# Reading a minibinder interface around a target histidine

A histidine sits on a helix of this target, a bacterial nucleotidyltransferase domain-containing protein, and both contacting helices of a 72-residue minibinder reached for it.

Target: MVQALVDVADPEQVILFGSRGRGDQRETSDVDLIVVESQPFRPGRSRHEEILRLMAALRPFGVPTDVLVYSSDEVEYWRSSINHVLARALREGKVLYERAE

Starting binder: MSREEKRRALRALIRELRRVARKLMGSEYFEEDLARVTRSMIRYGVEDLGIAREDLEEAIREAVKSIRAARQ

Backbone model:
Amino acid sequence: MVQALVDVADPEQVILFGSRGRGDQRETSDVDLIVVESQPFRPGRSRHEEILRLMAALRPFGVPTDVLVYSSDEVEYWRSSINHVLARALREGKVLYERAE
Amino acid sequence: MSREEKRRALRALIRELRRVARKLMGSEYFEEDLARVTRSMIRYGVEDLGIAREDLEEAIREAVKSIRAARQ
Repeated sequence: MVQALVDVADPEQVILFGSRGRGDQRETSDVDLIVVESQPFRPGRSRHEEILRLMAALRPFGVPTDVLVYSSDEVEYWRSSINHVLARALREGKVLYERAE
Repeated sequence: MSREEKRRALRALIRELRRVARKLMGSEYFEEDLARVTRSMIRYGVEDLGIAREDLEEAIREAVKSIRAARQ
């Protein structure tokens, strides 16, 4: 699952969040993922087309997933915004993958 | 954001939704993927861009209705 995202997007990080990230999931819970990518979302690069591309890469694994995509500059922007989904995921989630320095 | 900037952002999100829908048009996963993308788009538009939820949901509903009609 994570390797499929790495192969397709070469992300900086993949973070499990939501109930599975906190450890309070039910067996029917979605797998909630944040994918952090280096390239910013600017005119010509669609966030929601990228989400669709990643969802397609995850489909063969047969589990319900929710994928959010943010750029690294957006992570820096939202990191201190206590209630934003990125800030919550960074506090409460599990880092499943991080690119080597 | 000003009211005018929010209206432009809303229109841009709807254009993006239509591009996503065109990529899904022949897919057996059309309804599943469309639902997930629209949910993500509502979260993003409300929380990151500050668009009024009611306006965004209404615009998305109308766009999806149009998209489904064109799919037949």

That histidine was target His48, not to be confused with binder Asp48. Each variant placed one or more replacements in the best design so far and was compared with it. Every structure and outcome here came from prediction, not from the bench.

## D48N

D48N was predicted to be strongly destabilizing for binding. In binder helix 2, Asp48 had hydrogen-bonded to target Tyr70 and His84 and packed against both and Trp78. Asparagine kept the hydrogen bonds but lost the packing and the charge, suggesting that hydrogen bonding alone was insufficient.

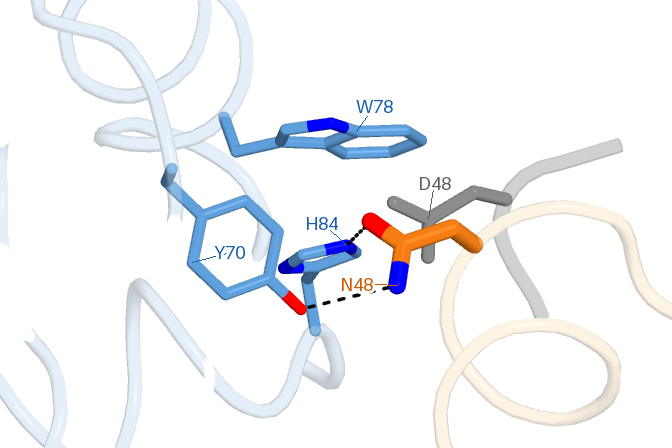
D48N beside target Tyr70, Trp78 and His84, with the old side chain gray, the new one orange and target residues blue. Throughout, dashed lines are the polar contacts of just the one model drawn; some don't hold up in repeat predictions, and the text doesn't count them.

## Y29W, D33Q and M41I

With Y29W, D33Q and M41I, predicted affinity declined. Binder Trp29, in a loop, still met target Arg59, and binder Ile41 still met target His48. Neutral Gln33 on helix 2, however, gave up the salt bridge to Arg59 and most contact with target Leu52 and Met55, a plausible cause.

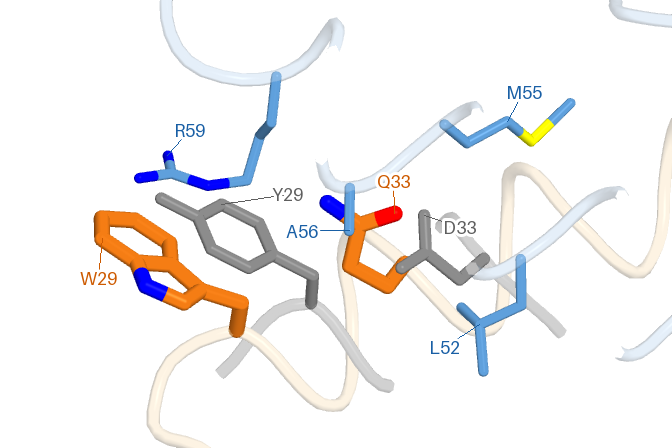
D33Q and Y29W with target Leu52, Met55 and Arg59.

## A21G, R36K and M41V

The binder bearing A21G, R36K and M41V was predicted to engage more tightly and became the best design so far. Position 21, on helix 1, made no steady contact. Binder Lys36 lost arginine's salt bridge to target Asp30, while binder Val41 stayed against target His48 and binder Ser40 gained a hydrogen bond to it. No single replacement could take the credit.

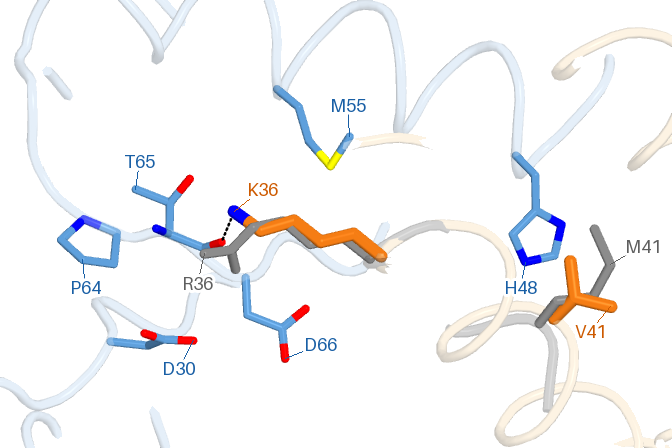
R36K and M41V with target Asp30, His48, Met55 and Thr65.

## V37S

Predicted affinity after V37S fell sharply. Valine on helix 2 had packed against target His48, which the small, polar serine hardly reached. Binder Glu16 also lost its hydrogen bonds to the target backbone, so valine may have helped seat both helices.

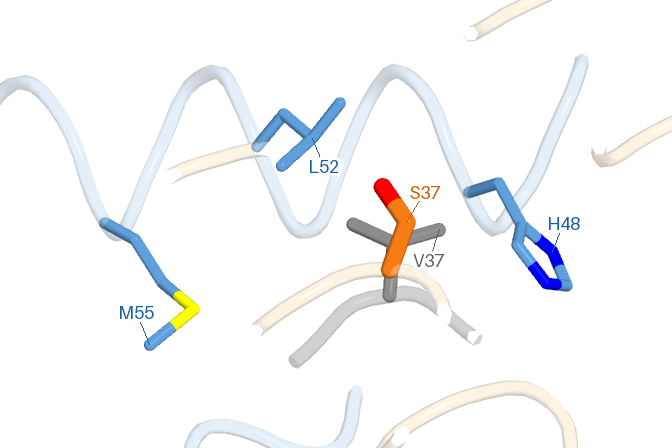
V37S with target His48, Leu52 and Met55.

## K36R and S40L

K36R with S40L was predicted to stabilize binding, and both were carried forward. Restored to helix 2, Arg36 formed salt bridges with target Asp30 and Asp66. Binder Leu40 traded serine's hydrogen bond for packing on Asp66, which binder Arg39 now also paired with. Arginine's broad charged tip plausibly suited this acidic patch, though neither replacement was tested alone.

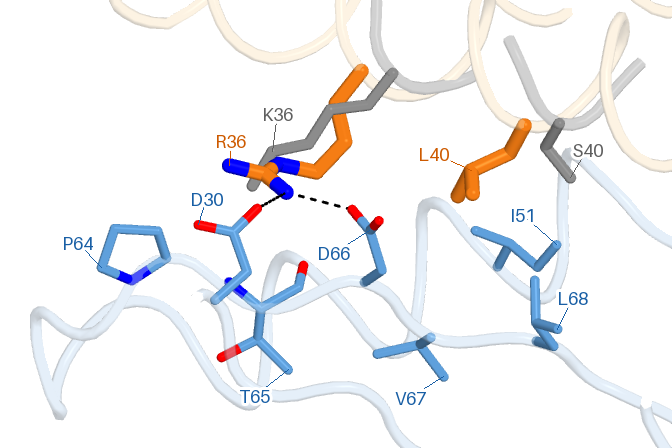
K36R and S40L with target Asp30, Thr65 and Asp66.

## R19K and V37F

R19K and V37F brought a steep decline in predicted affinity. On helix 1, Lys19 lost the salt bridge to target Glu49. Binder Phe37 added contacts with target Ile51 and Leu52, but binder Glu16 lost its backbone hydrogen bonds, as though the ring had nudged the binder aside.

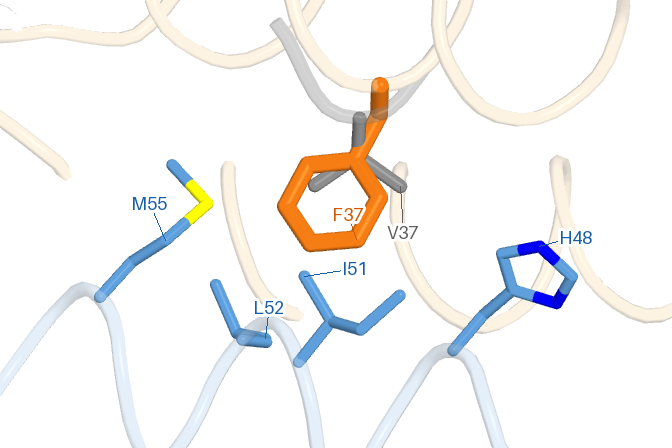
V37F with target His48, Ile51, Leu52 and Met55.

## L13P, L40F and R43Y

The binder bearing L13P, L40F and R43Y was expected to bind far less tightly. Both new rings on helix 2 spread across the target, sharing Leu68, yet binder Glu16 again lost its backbone hydrogen bonds. Proline, which lacks a backbone amide hydrogen, may have distorted helix 1 nearby.

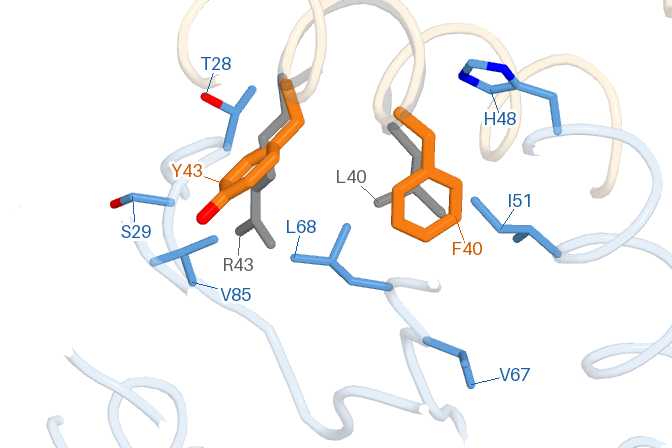
L40F and R43Y with target Thr28, Ile51, Leu68 and Val85.

## L40R

After L40R, modelled affinity was greatly reduced. Binder Arg40 added a salt bridge to target Asp66, but binder Arg36 lost its bridges to Asp30 and Asp66 and drew near the like-charged target Arg59. The new arginine apparently displaced its neighbor.

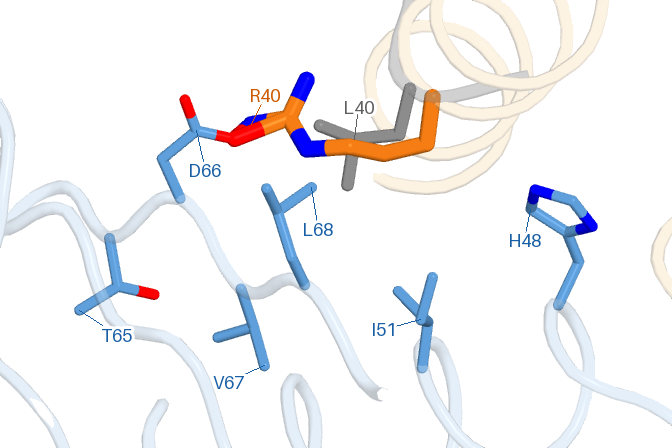
L40R with target Thr65, Asp66 and Val67.

## E28P, L40S and V41M

E28P, L40S and V41M together were predicted to destabilize binding badly. Loop position 28 made no steady contact, and binder Met41 packed on target His48 as valine had. Binder Ser40 only grazed the target, and binder Arg36 lost target Asp30. Leucine's missing bulk or a stiffened loop could have been responsible.

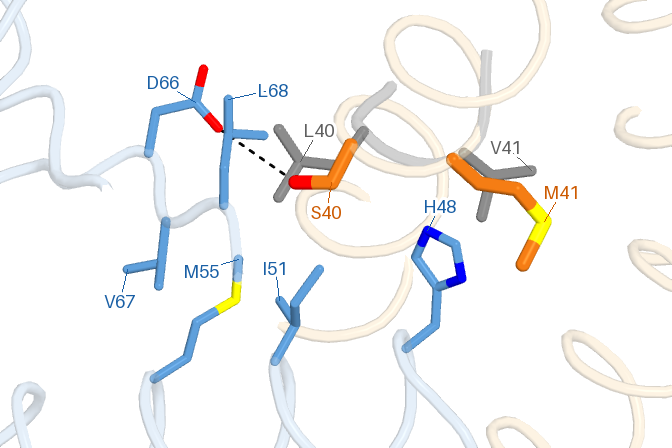
L40S and V41M with target His48, Ile51 and Asp66.

## V41M

V41M alone improved predicted affinity and was kept. Both side chains packed on target His48, and binder Glu32 lost a salt bridge to target Arg59, so the contacts did not explain the gain. Flexible methionine may simply have fitted the ring better. The previous variant's loss therefore probably lay with its other replacements.

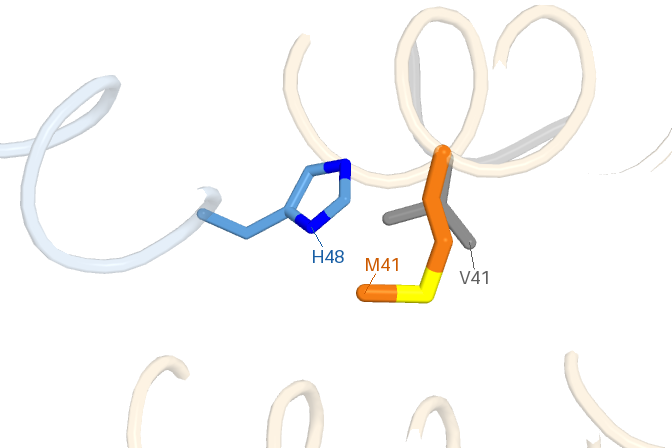
V41M with target His48.

## E16Y and L40N

The binder bearing E16Y and L40N was predicted to hold much more loosely. From helix 1, Glu16 had hydrogen-bonded to target Ser46, His48 and the backbone of Arg47 and His48, whereas tyrosine merely rested on Ser46. Binder Asn40 turned toward His48, and binder Arg36 and Arg39 lost target Asp66. Either disruption could have been costly.

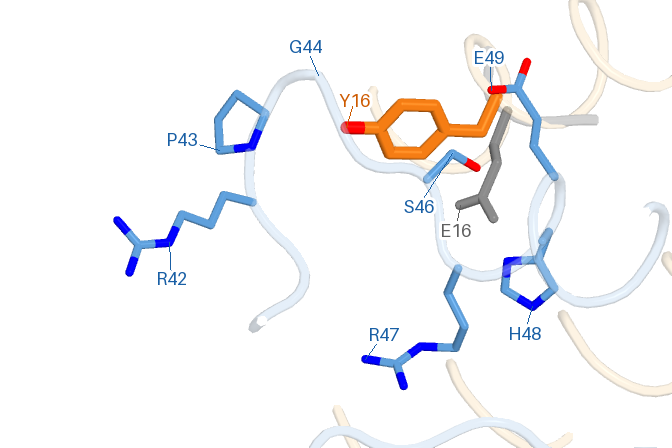
E16Y with target Ser46, Arg47 and His48.

## E16Q and V20M

Computed affinity after E16Q and V20M dropped steeply. Binder Gln16 kept hydrogen bonds to target Ser46 and His48 but not to the backbone, where a carboxylate suits the exposed amides at a helix's start. One turn along, binder Met20 added contact with target Leu52, while binder Arg19 lost target Glu49.

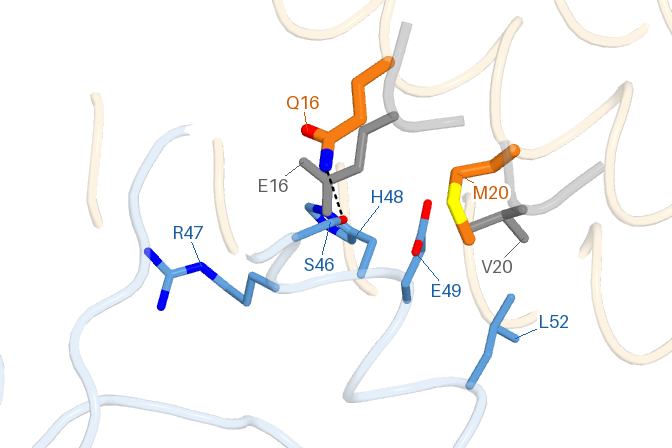
E16Q and V20M with target Ser46, Arg47, His48, Glu49 and Leu52.

## L13I and Y29I

The predicted verdict on L13I and Y29I was strongly destabilizing. Binder position 13 lost only a glancing touch on target His48, and binder Ile29 still packed on target Arg59. The losses lay mostly along helix 2, where Asp33 left target Leu52 and Val37 left His48, for reasons the contacts left unclear.

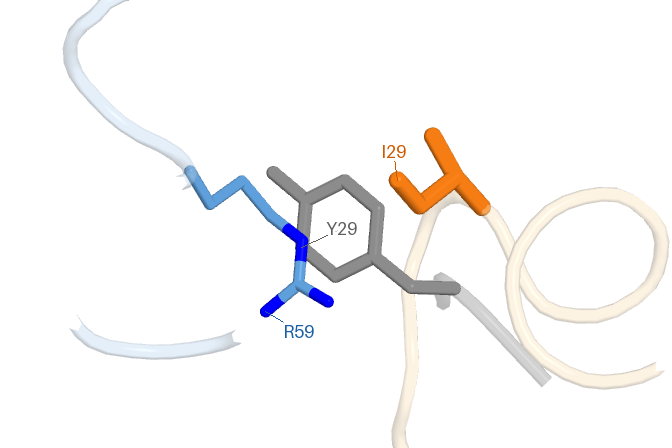
Y29I with target Arg59.

## R36S, R39Q and L40F

R36S, R39Q and L40F produced a large predicted decline. The model could not place this variant reliably, so its contacts were uncertain. It lacked both helix 2 arginines that had paired with target Asp66, a likely contributor.

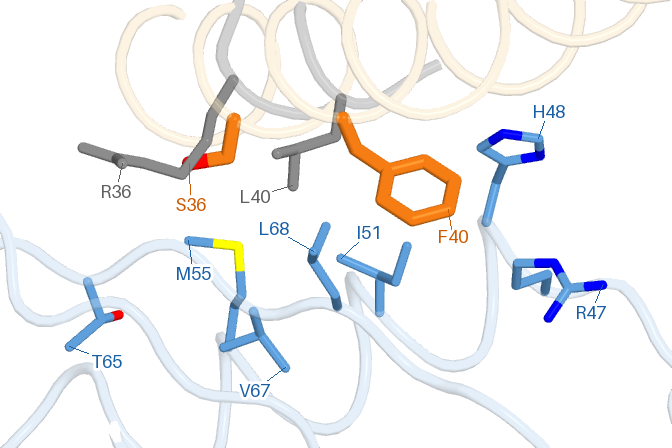
L40F and R36S with target Ile51, Met55, Thr65 and Leu68.

## M41S

The binder bearing M41S was expected to engage far less tightly. Serine exchanged methionine's packing on target His48 for a hydrogen bond, and binder Glu16 lost its backbone hydrogen bonds. Nonpolar cover for the histidine appeared to matter more here than a polar partner.

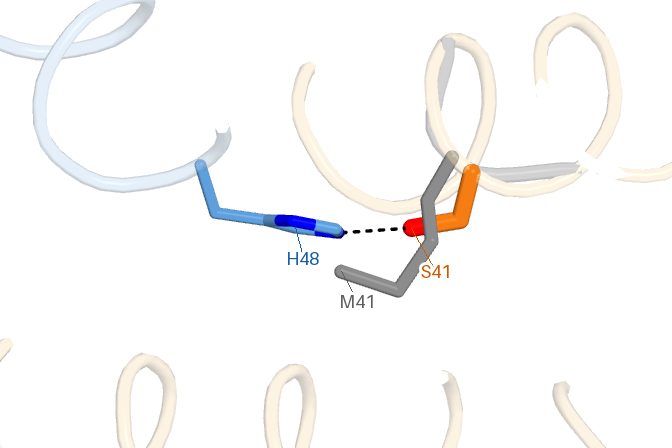
M41S with target His48.

## L24Q, V37L and D48Y

Predicted affinity after L24Q, V37L and D48Y was much lower. Gln24 on helix 1 still touched target Leu52, but binder Leu37 lost target Met55. Binder Tyr48 engaged target Trp78 while abandoning Tyr70 and His84, consistent with that site preferring a compact acid, though blame could not be separated.

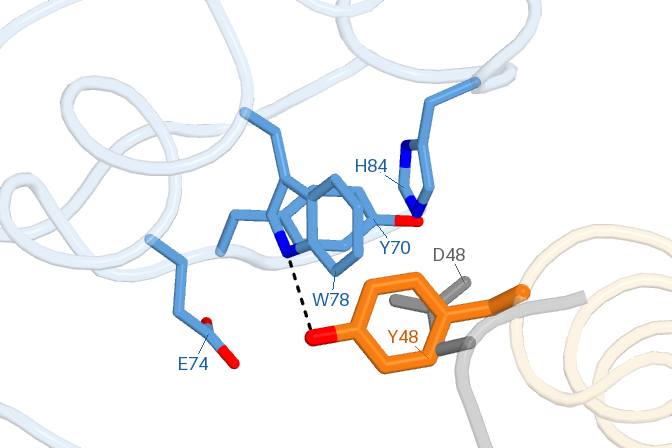
D48Y with target Tyr70, Trp78 and His84.

## R43F

R43F was modelled as destabilizing. Arginine on helix 2 had only brushed target Phe17 and Leu68, whereas phenylalanine packed on target Val31, Leu68 and Val85. However, binder Arg36 lost target Asp30 and binder Val37 lost target Met55, perhaps outweighing the new nonpolar contact.

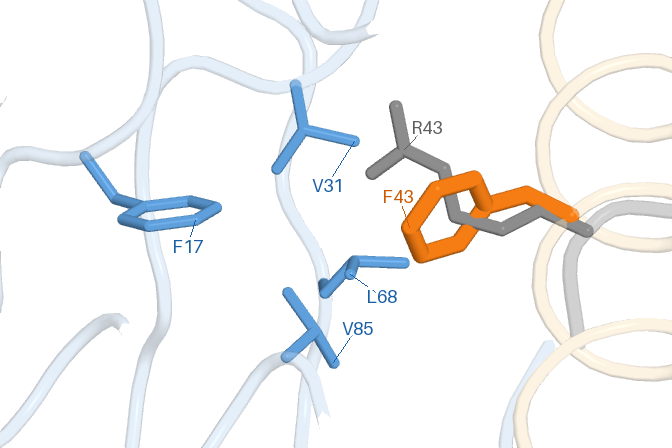
R43F with target Phe17, Val31, Leu68 and Val85.

## L24E, R36E and L40R

L24E, R36E and L40R lowered predicted affinity severely. Binder Glu24 scarcely reached target Leu52. Binder Glu36 put a negative charge where arginine had bridged target Asp30 and Asp66. Binder Arg40 paired with Asp66 and hydrogen-bonded to the target backbone, but apparently could not compensate.

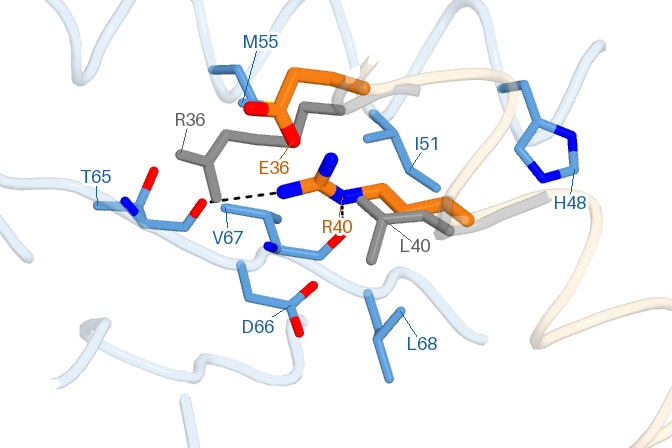
L40R and R36E with target Met55, Thr65, Asp66 and Val67.

## What this target wants from a binder

The best design overall came from the V41M variant. With Arg36 and Met41 restored, it differed from the start only by A21G and S40L, yet was predicted to bind far better, with a confidently modelled interface.

Final binder: MSREEKRRALRALIRELRRVGRKLMGSEYFEEDLARVTRLMIRYGVEDLGIAREDLEEAIREAVKSIRAARQ

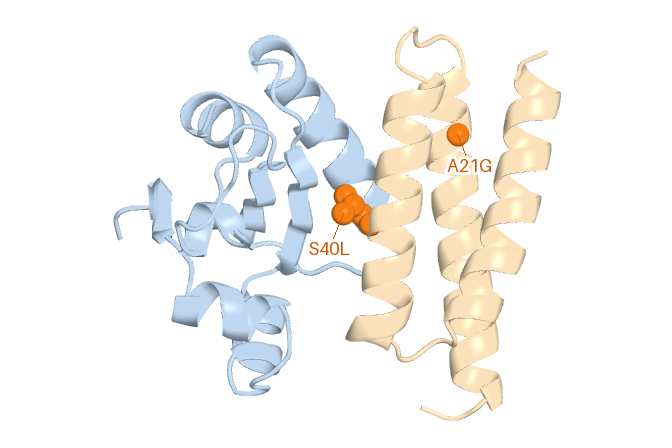
The final complex, with the target pale blue, the binder pale orange and side chains that differ from the start as orange spheres.

Around target His48, the predictions favored binder Glu16 for hydrogen bonds to the backbone, with compact Val37 and nonpolar Met41 against the ring. At target Asp30 and Asp66, they favored binder Arg36 and Arg39 beside an uncharged Leu40. Binder Asp48 suited the target's Tyr70, Trp78 and His84 cluster.

Support was less direct for binder Arg19 and Lys23 opposite target Glu49, binder Leu24 against target Leu52, and binder Tyr29 and Asp33 beside target Arg59.

The predictions argued against neutralizing the interface acids, putting serine at binder position 37 or 41, or placing arginine at 40. Aromatic rings at 37, 40 or 43 also appeared only in variants that fared worse, where added contacts tended to come with the loss of established ones.